Side-chain substitutions in a minibinder against a bacterial glycosyl transferase domain

The target was a bacterial glycosyl transferase family 28 C-terminal domain-containing protein. The site spanned several of its helices, including the C-terminal one, and neighboring loops.

Target sequence: MIFVTIGTMFPFDRLIQTMDAWAKDHPEQQVKCQIGTGSYIPEHMEYVRKYSQAEFSETVRTADLVVSHAGMGSVITAGRFGVPIVMIPRIKSKGEHTTDHQVATANWLRKKPGVFIADHHAELGGMVDYALINGEKGNELFTQYADSAFTDRLRDAILK

The starting binder, a helical design of 70 residues, was the first baseline: SDEKNKIIAKALYEMKNTISSMTIANEVANKSRESKKKVLEFLLELLKGEKGSDKYQMSKFFLLDLRYGS

All structures and outcomes here came from computational prediction and may not reflect real binding. Each trial made substitutions in the binder and was compared with the baseline, the best design up to that point.

In trial 1, the binder carrying p.Glu27Gly + p.Gln57Tyr was predicted to associate with the target on a par with the baseline. Glycine gave up the salt bridge from Glu27 to target Arg80, while Tyr57 lay against target Trp108 as glutamine had. The salt bridge seemed dispensable, unless tyrosine compensated for it. The baseline stayed.

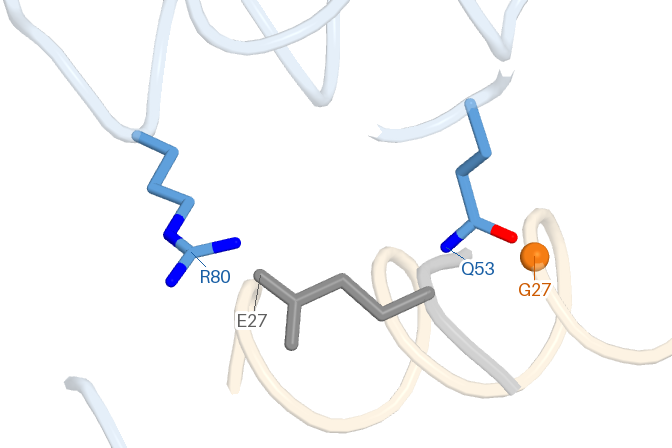
Close-up of p.Glu27Gly with target Gln53 and Arg80, showing the old side chain in gray, the new in orange and target residues in blue. Here and below, any dashes link polar atoms that lie close in one sampled model; the text goes by what most predictions agree on, which may be fewer bonds.

In trial 2, modelled binding by the p.Ser21Lys + p.Asp65Leu variant trailed the baseline badly. Ser21 had rested on target Phe150, and Asp65 had touched target Gly71 and Met72, hydrogen bonding to the Met72 backbone. Leucine's side chain cannot make that bond. The variant had no reliable placement on the target, and the two effects could not be separated.

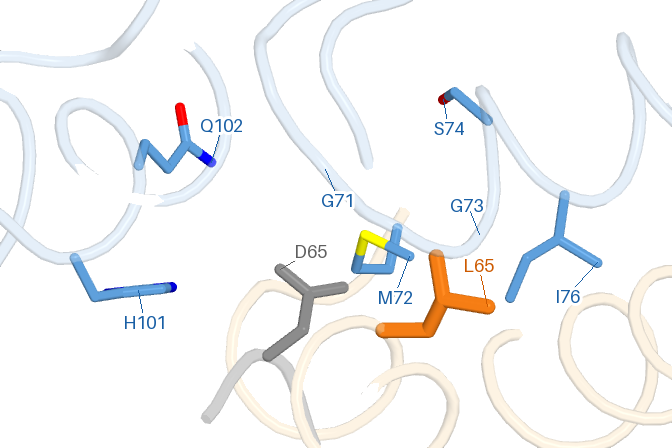
The p.Asp65Leu site, laid onto the earlier pose, with target Gly71, Met72 and His101 among the residues drawn.

In trial 3, p.Ser21Asn + p.Ile24Leu left predicted binding about where it was. The original residues had met target Phe150 and Leu154, respectively, and neither replacement held a lasting contact. Those contacts apparently mattered little in this design, and the pair was set aside.

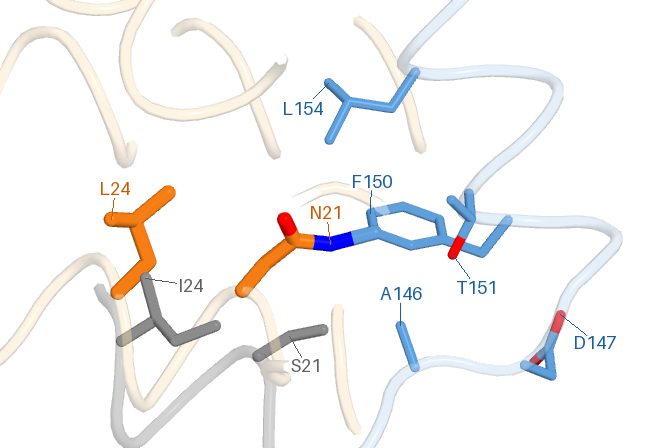
Close-up of p.Ser21Asn + p.Ile24Leu with target residues including Phe150 and Leu154.

For p.Ala9Gly, in trial 4, the prediction was essentially unchanged affinity. Ala9 had leaned on target Leu159, whereas glycine only grazed Ile158. The binder shifted, losing contacts with target Arg80 and gaining others with Ala146 and Phe142. These changes may have balanced out, and alanine was retained.

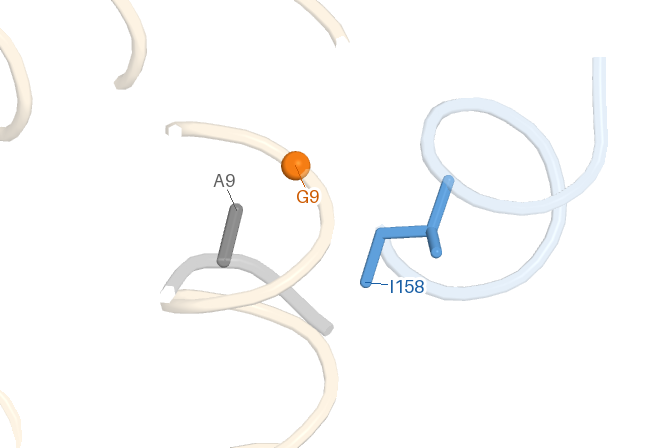
The p.Ala9Gly site near target Ile158, with the old binder laid onto the new pose.

Trial 5 tested p.Asp65Asn, and computed binding went sharply downward. The fit against target Gly71 and Met72 gave way to an uncertain pose. Asparagine is close to aspartate in size but lacks its charge. Target Met72 begins a helix, where exposed backbone NH groups favor a negative partner, so the carboxylate itself was probably what mattered.

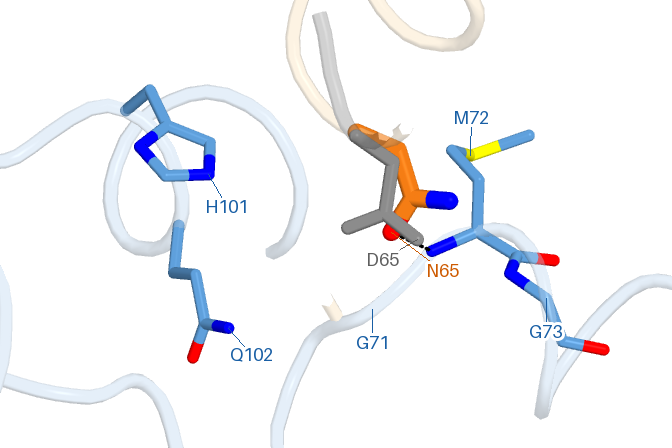
Close-up of p.Asp65Asn with target residues including Gly71, Met72 and His101.

In trial 6, predicted association with p.Asp65Tyr + p.Ser70Gln was strongly disfavored relative to the baseline. Ser70 had bonded backbone to backbone with target Thr8 and Met9, and Asp65 had bonded to Met72, but the variant found no convincing pose. Given trial 5, losing the carboxylate could have been enough.

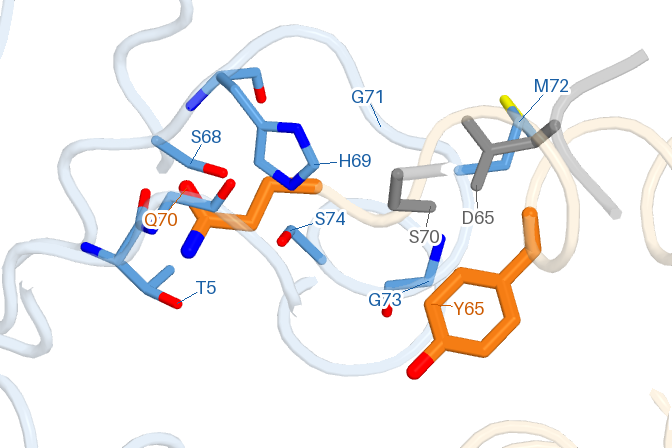
The p.Asp65Tyr + p.Ser70Gln variant laid onto the earlier pose, with target residues including His69, Gly71 and Met72.

In trial 7, modelled binding by the p.Thr18Ile + p.Asp54Asn variant resembled that of the baseline. Thr18 had only brushed target Gln144, and isoleucine found no regular partner. At position 54, a salt bridge to target Lys112 became a hydrogen bond. A neutral polar group appeared sufficient here, unlike at position 65. Neither substitution was kept.

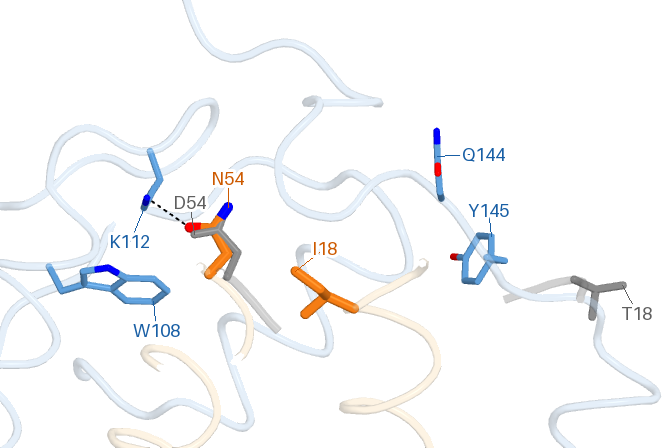
Close-up of p.Thr18Ile + p.Asp54Asn with target Trp108, Lys112, Gln144 and Tyr145.

In trial 8, p.Ser35Ala shifted predicted binding strongly in the favorable direction. Neither residue, in the binder's third helix, held a contact with the target. The pose moved, bringing binder Ile19 onto target Gly79 and taking Asp65 off Gly71. The contacts did not explain the gain, though alanine favors helices more than serine does and may have steadied the fold. This variant became the baseline.

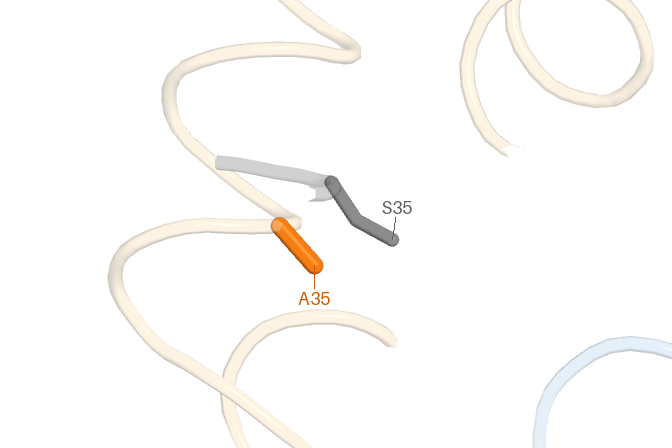
The p.Ser35Ala site, with the old binder laid onto the new pose and no target residue close enough to draw.

For p.Lys36Gly + p.Phe62Leu, in trial 9, the prediction was a large gain of affinity. Position 36 had no regular target partner before or after. Leu62, in the fourth helix, sat against target Met72 and Ile76 as phenylalanine had, and binder Asn26 gained contact with Ile76. The smaller aliphatic side chain may have fitted this hydrophobic patch better, but neither substitution was tested alone. Both joined p.Ser35Ala in the new baseline.

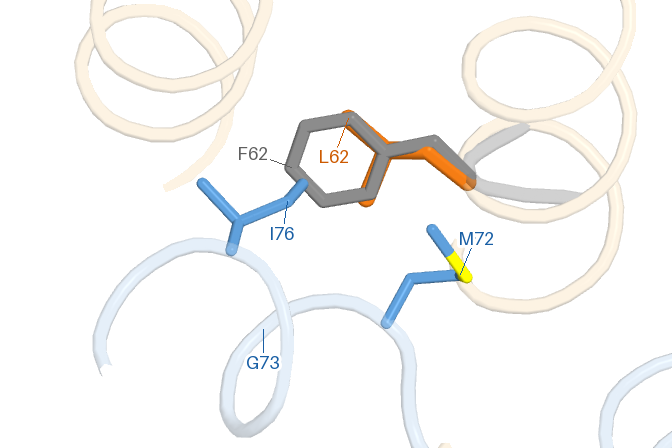
Close-up of p.Phe62Leu with target Met72, Gly73 and Ile76.

Trial 10 tested p.Val28Thr, and computed binding turned steeply downward. Val28, in the second helix, had lightly touched target Ile158 and Leu159, and threonine did not. Contacts along that target helix rearranged, and binder Glu27 lost its salt bridge to Arg155. Since the two side chains are similar in shape, the added polarity was the likely cause.

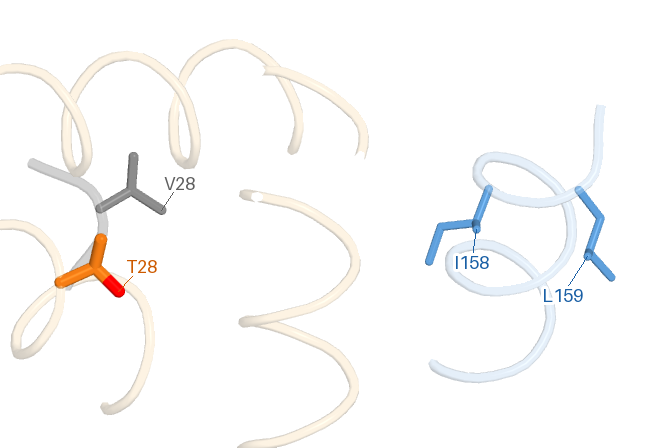
Close-up of p.Val28Thr with target Ile158 and Leu159.

In trial 11, the binder carrying p.Val28Asp was heavily disfavored in predicted association. Aspartate also lost valine's light contacts, and the binder slid toward target Ser52, Gln53 and Phe56, giving up contacts with Leu154 and Ile158. Both trials suggested that position 28 needed a nonpolar residue, perhaps as much for the binder's own packing as for the interface.

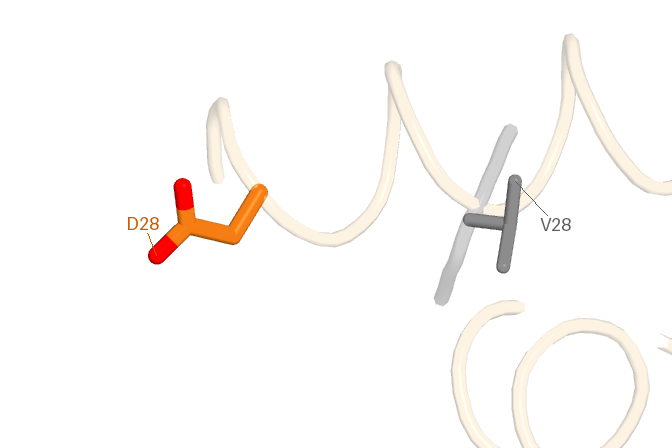
The p.Val28Asp site, with the old binder laid onto the new pose and no target residue within drawing range.

In trial 12, modelled binding by the p.Gln57Trp + p.Asp65Pro variant fell far behind the baseline. Gln57 had lain on target Trp108, and Asp65 now had hydrogen bonds to target His101 as well as the Met72 backbone. The variant could not be placed with confidence. Proline removes the carboxylate and disrupts helices, which could account for the result whatever tryptophan contributed.

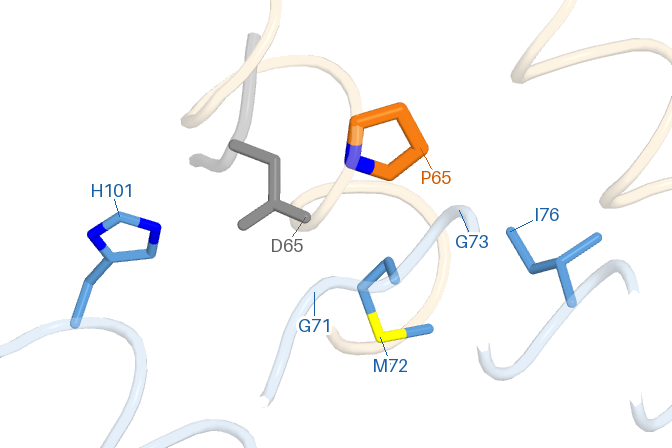
The p.Asp65Pro site, laid onto the earlier pose, with target residues including Met72 and His101.

In trial 13, p.Leu12Glu + p.Ser70Arg shifted predicted binding unfavorably. Leu12, in the first helix, had just reached target Leu154. Glu12 instead formed a salt bridge with target Arg155, while the pose moved and binder Glu27 lost its own bridge to that arginine. Arg70 kept the backbone bond to target Met9 and added one to Thr8. New polar contacts did not ensure a better design.

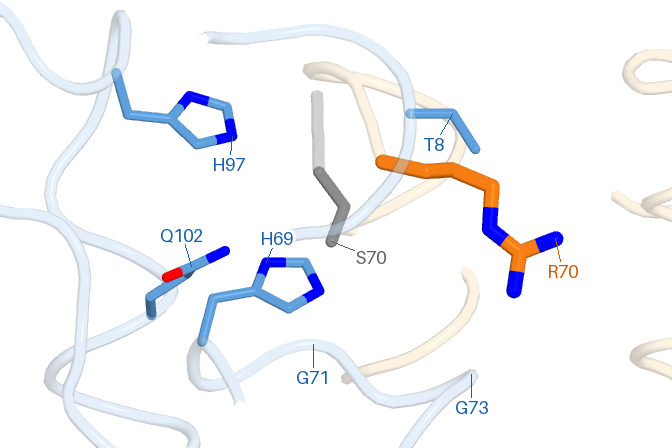
Close-up of p.Ser70Arg with target residues including Thr8, His69 and His97.

For p.Met22Phe + p.Ser70Tyr, in trial 14, the prediction was a large loss of affinity. Met22 had nestled against target Ile76, which phenylalanine scarcely reached. Tyr70 bonded through its backbone to target Thr8 as well as Met9, but binder Glu27 and Lys31 left target Leu159. A rigid ring may have fitted worse than flexible methionine, although tyrosine could have shared the blame.

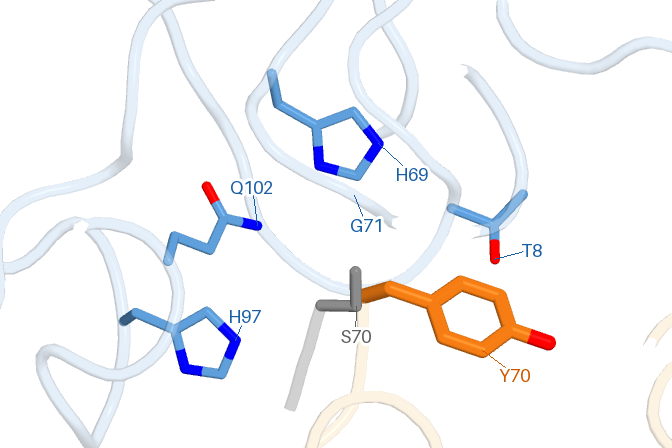
Close-up of p.Ser70Tyr with target residues including Thr8, His69 and His97.

Trial 15 tested p.Phe61Val, and the direction of computed binding was markedly downward. Phe61 had spanned target Met72, Ala104, Thr105 and Trp108. Valine no longer reached Ala104, and binder Asp54, Met58 and Leu64 lost contacts with target Trp108, Met72 and His101, respectively. The large ring probably filled this hydrophobic site and seated the surrounding helix.

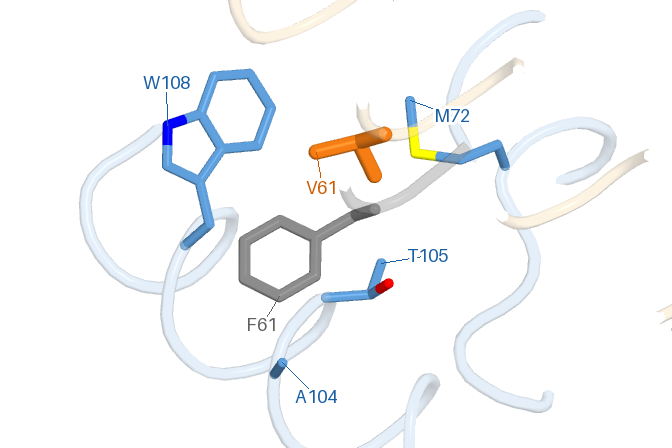
Close-up of p.Phe61Val with target Met72, Ala104, Thr105 and Trp108.

In trial 16, predicted association with p.Asn30Phe was level with the baseline. Asn30 had both touched and hydrogen bonded to target Gln53, and phenylalanine kept only the packing. The hydrogen bond seemed replaceable, but asparagine stayed.

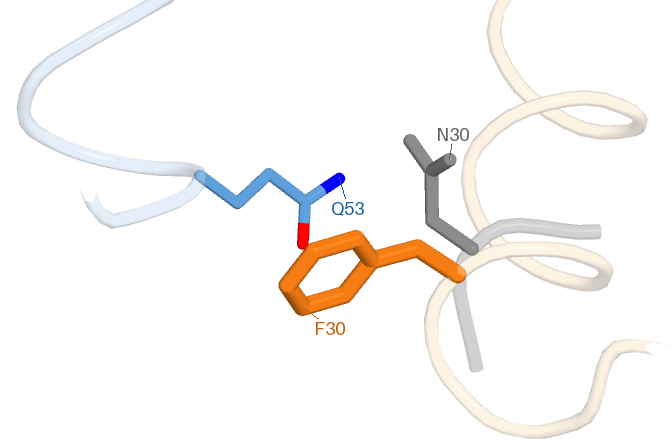
Close-up of p.Asn30Phe with target Gln53.

In trial 17, modelled binding by the p.Ala11Leu + p.Leu12Glu variant trailed the baseline. Position 11 exchanged target Leu154 for Ile158. As in trial 13, Glu12 traded a faint Leu154 contact for a salt bridge to target Arg155, and binder Glu27 lost Arg155 and Leu159. The repetition suggested that the glutamates competed, though p.Leu12Glu was never tested alone.

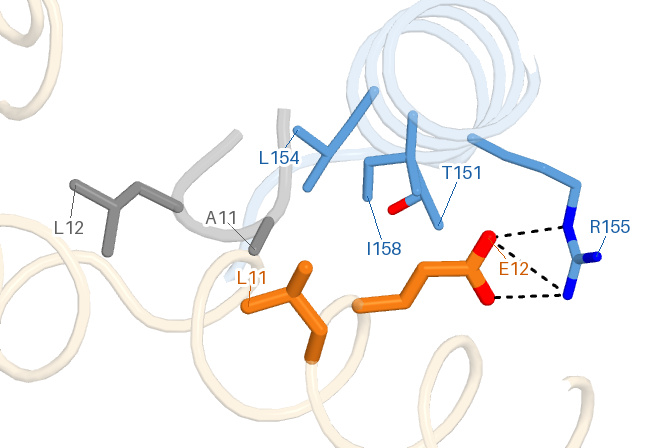
The p.Ala11Leu + p.Leu12Glu sites with target Thr151, Leu154, Arg155 and Ile158, and the old binder laid onto the new pose.

In trial 18, p.Ile24Gln + p.Met58Tyr shifted predicted binding very unfavorably. Glutamine lost isoleucine's contact with target Leu154. Met58 had fitted among target Met72, Trp108 and Phe142, whereas tyrosine left Trp108 and reached Leu109 and Lys112, and the pose changed. Added polarity at 24, added bulk at 58, or both could have been responsible.

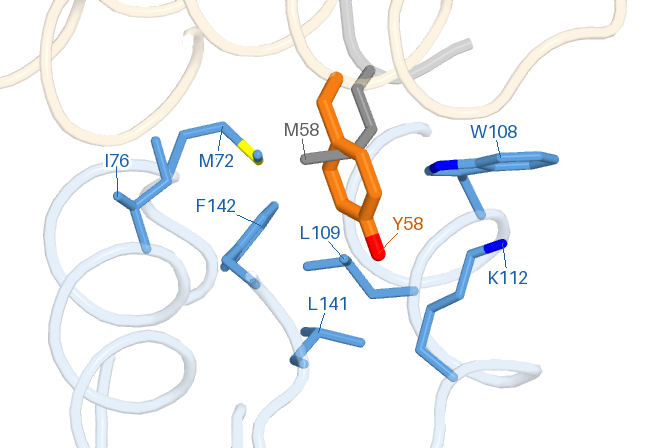
Close-up of p.Met58Tyr with target residues including Met72, Trp108, Lys112 and Phe142.

For p.Ala11Phe, in trial 19, the prediction was no appreciable change in affinity. Alanine had sat on target Leu154, which the ring only skimmed, while binder Val28 settled onto Leu159. The extra bulk was tolerated without evident benefit and was not kept.

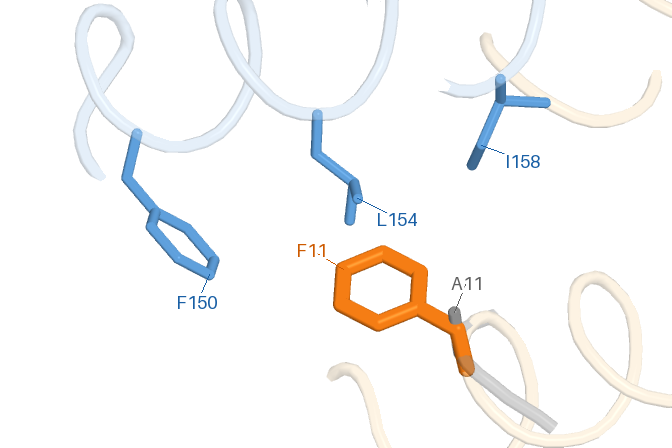
Close-up of p.Ala11Phe with target Phe150, Leu154 and Ile158.

The best design overall came from trial 9 and carried p.Ser35Ala + p.Lys36Gly + p.Phe62Leu. It had a confidently modelled interface and was predicted to bind far better than the starting design.

Final sequence: SDEKNKIIAKALYEMKNTISSMTIANEVANKSREAGKKVLEFLLELLKGEKGSDKYQMSKFLLLDLRYGS

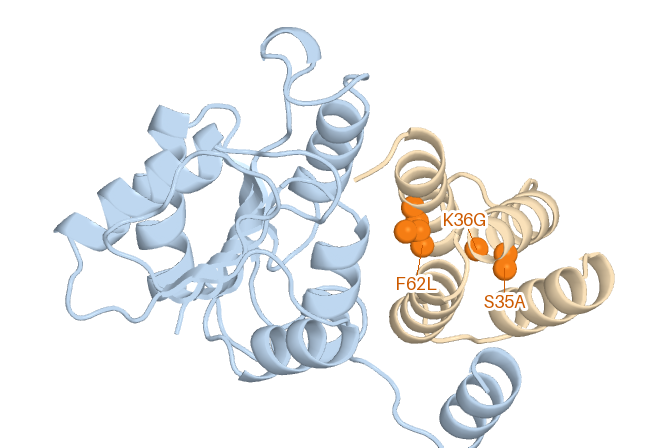
The whole final complex, with the target in pale blue, the binder in pale orange and side chains that differ from the start as orange spheres.

The predictions favored an interface built on the binder's fourth helix, with aspartate at 65 facing the target's Met72 backbone and His101, and a large hydrophobic ring at 61 against Met72, Ala104, Thr105 and Trp108. Methionine at 22 and 58 and leucine at 62 suited the patch around target Met72 and Ile76, although that evidence came from paired substitutions. Near the target's C-terminal helix, the predictions favored nonpolar valine at 28, and away from the interface, alanine at 35. Gly36 came along with Leu62, its own contribution unknown. Binder positions 11, 30 and 54 appeared more forgiving. The changes to avoid, by these predictions, were removing the carboxylate at 65, shrinking the ring at 61, making position 28 polar and, less certainly, placing a glutamate at 12 to compete for target Arg155.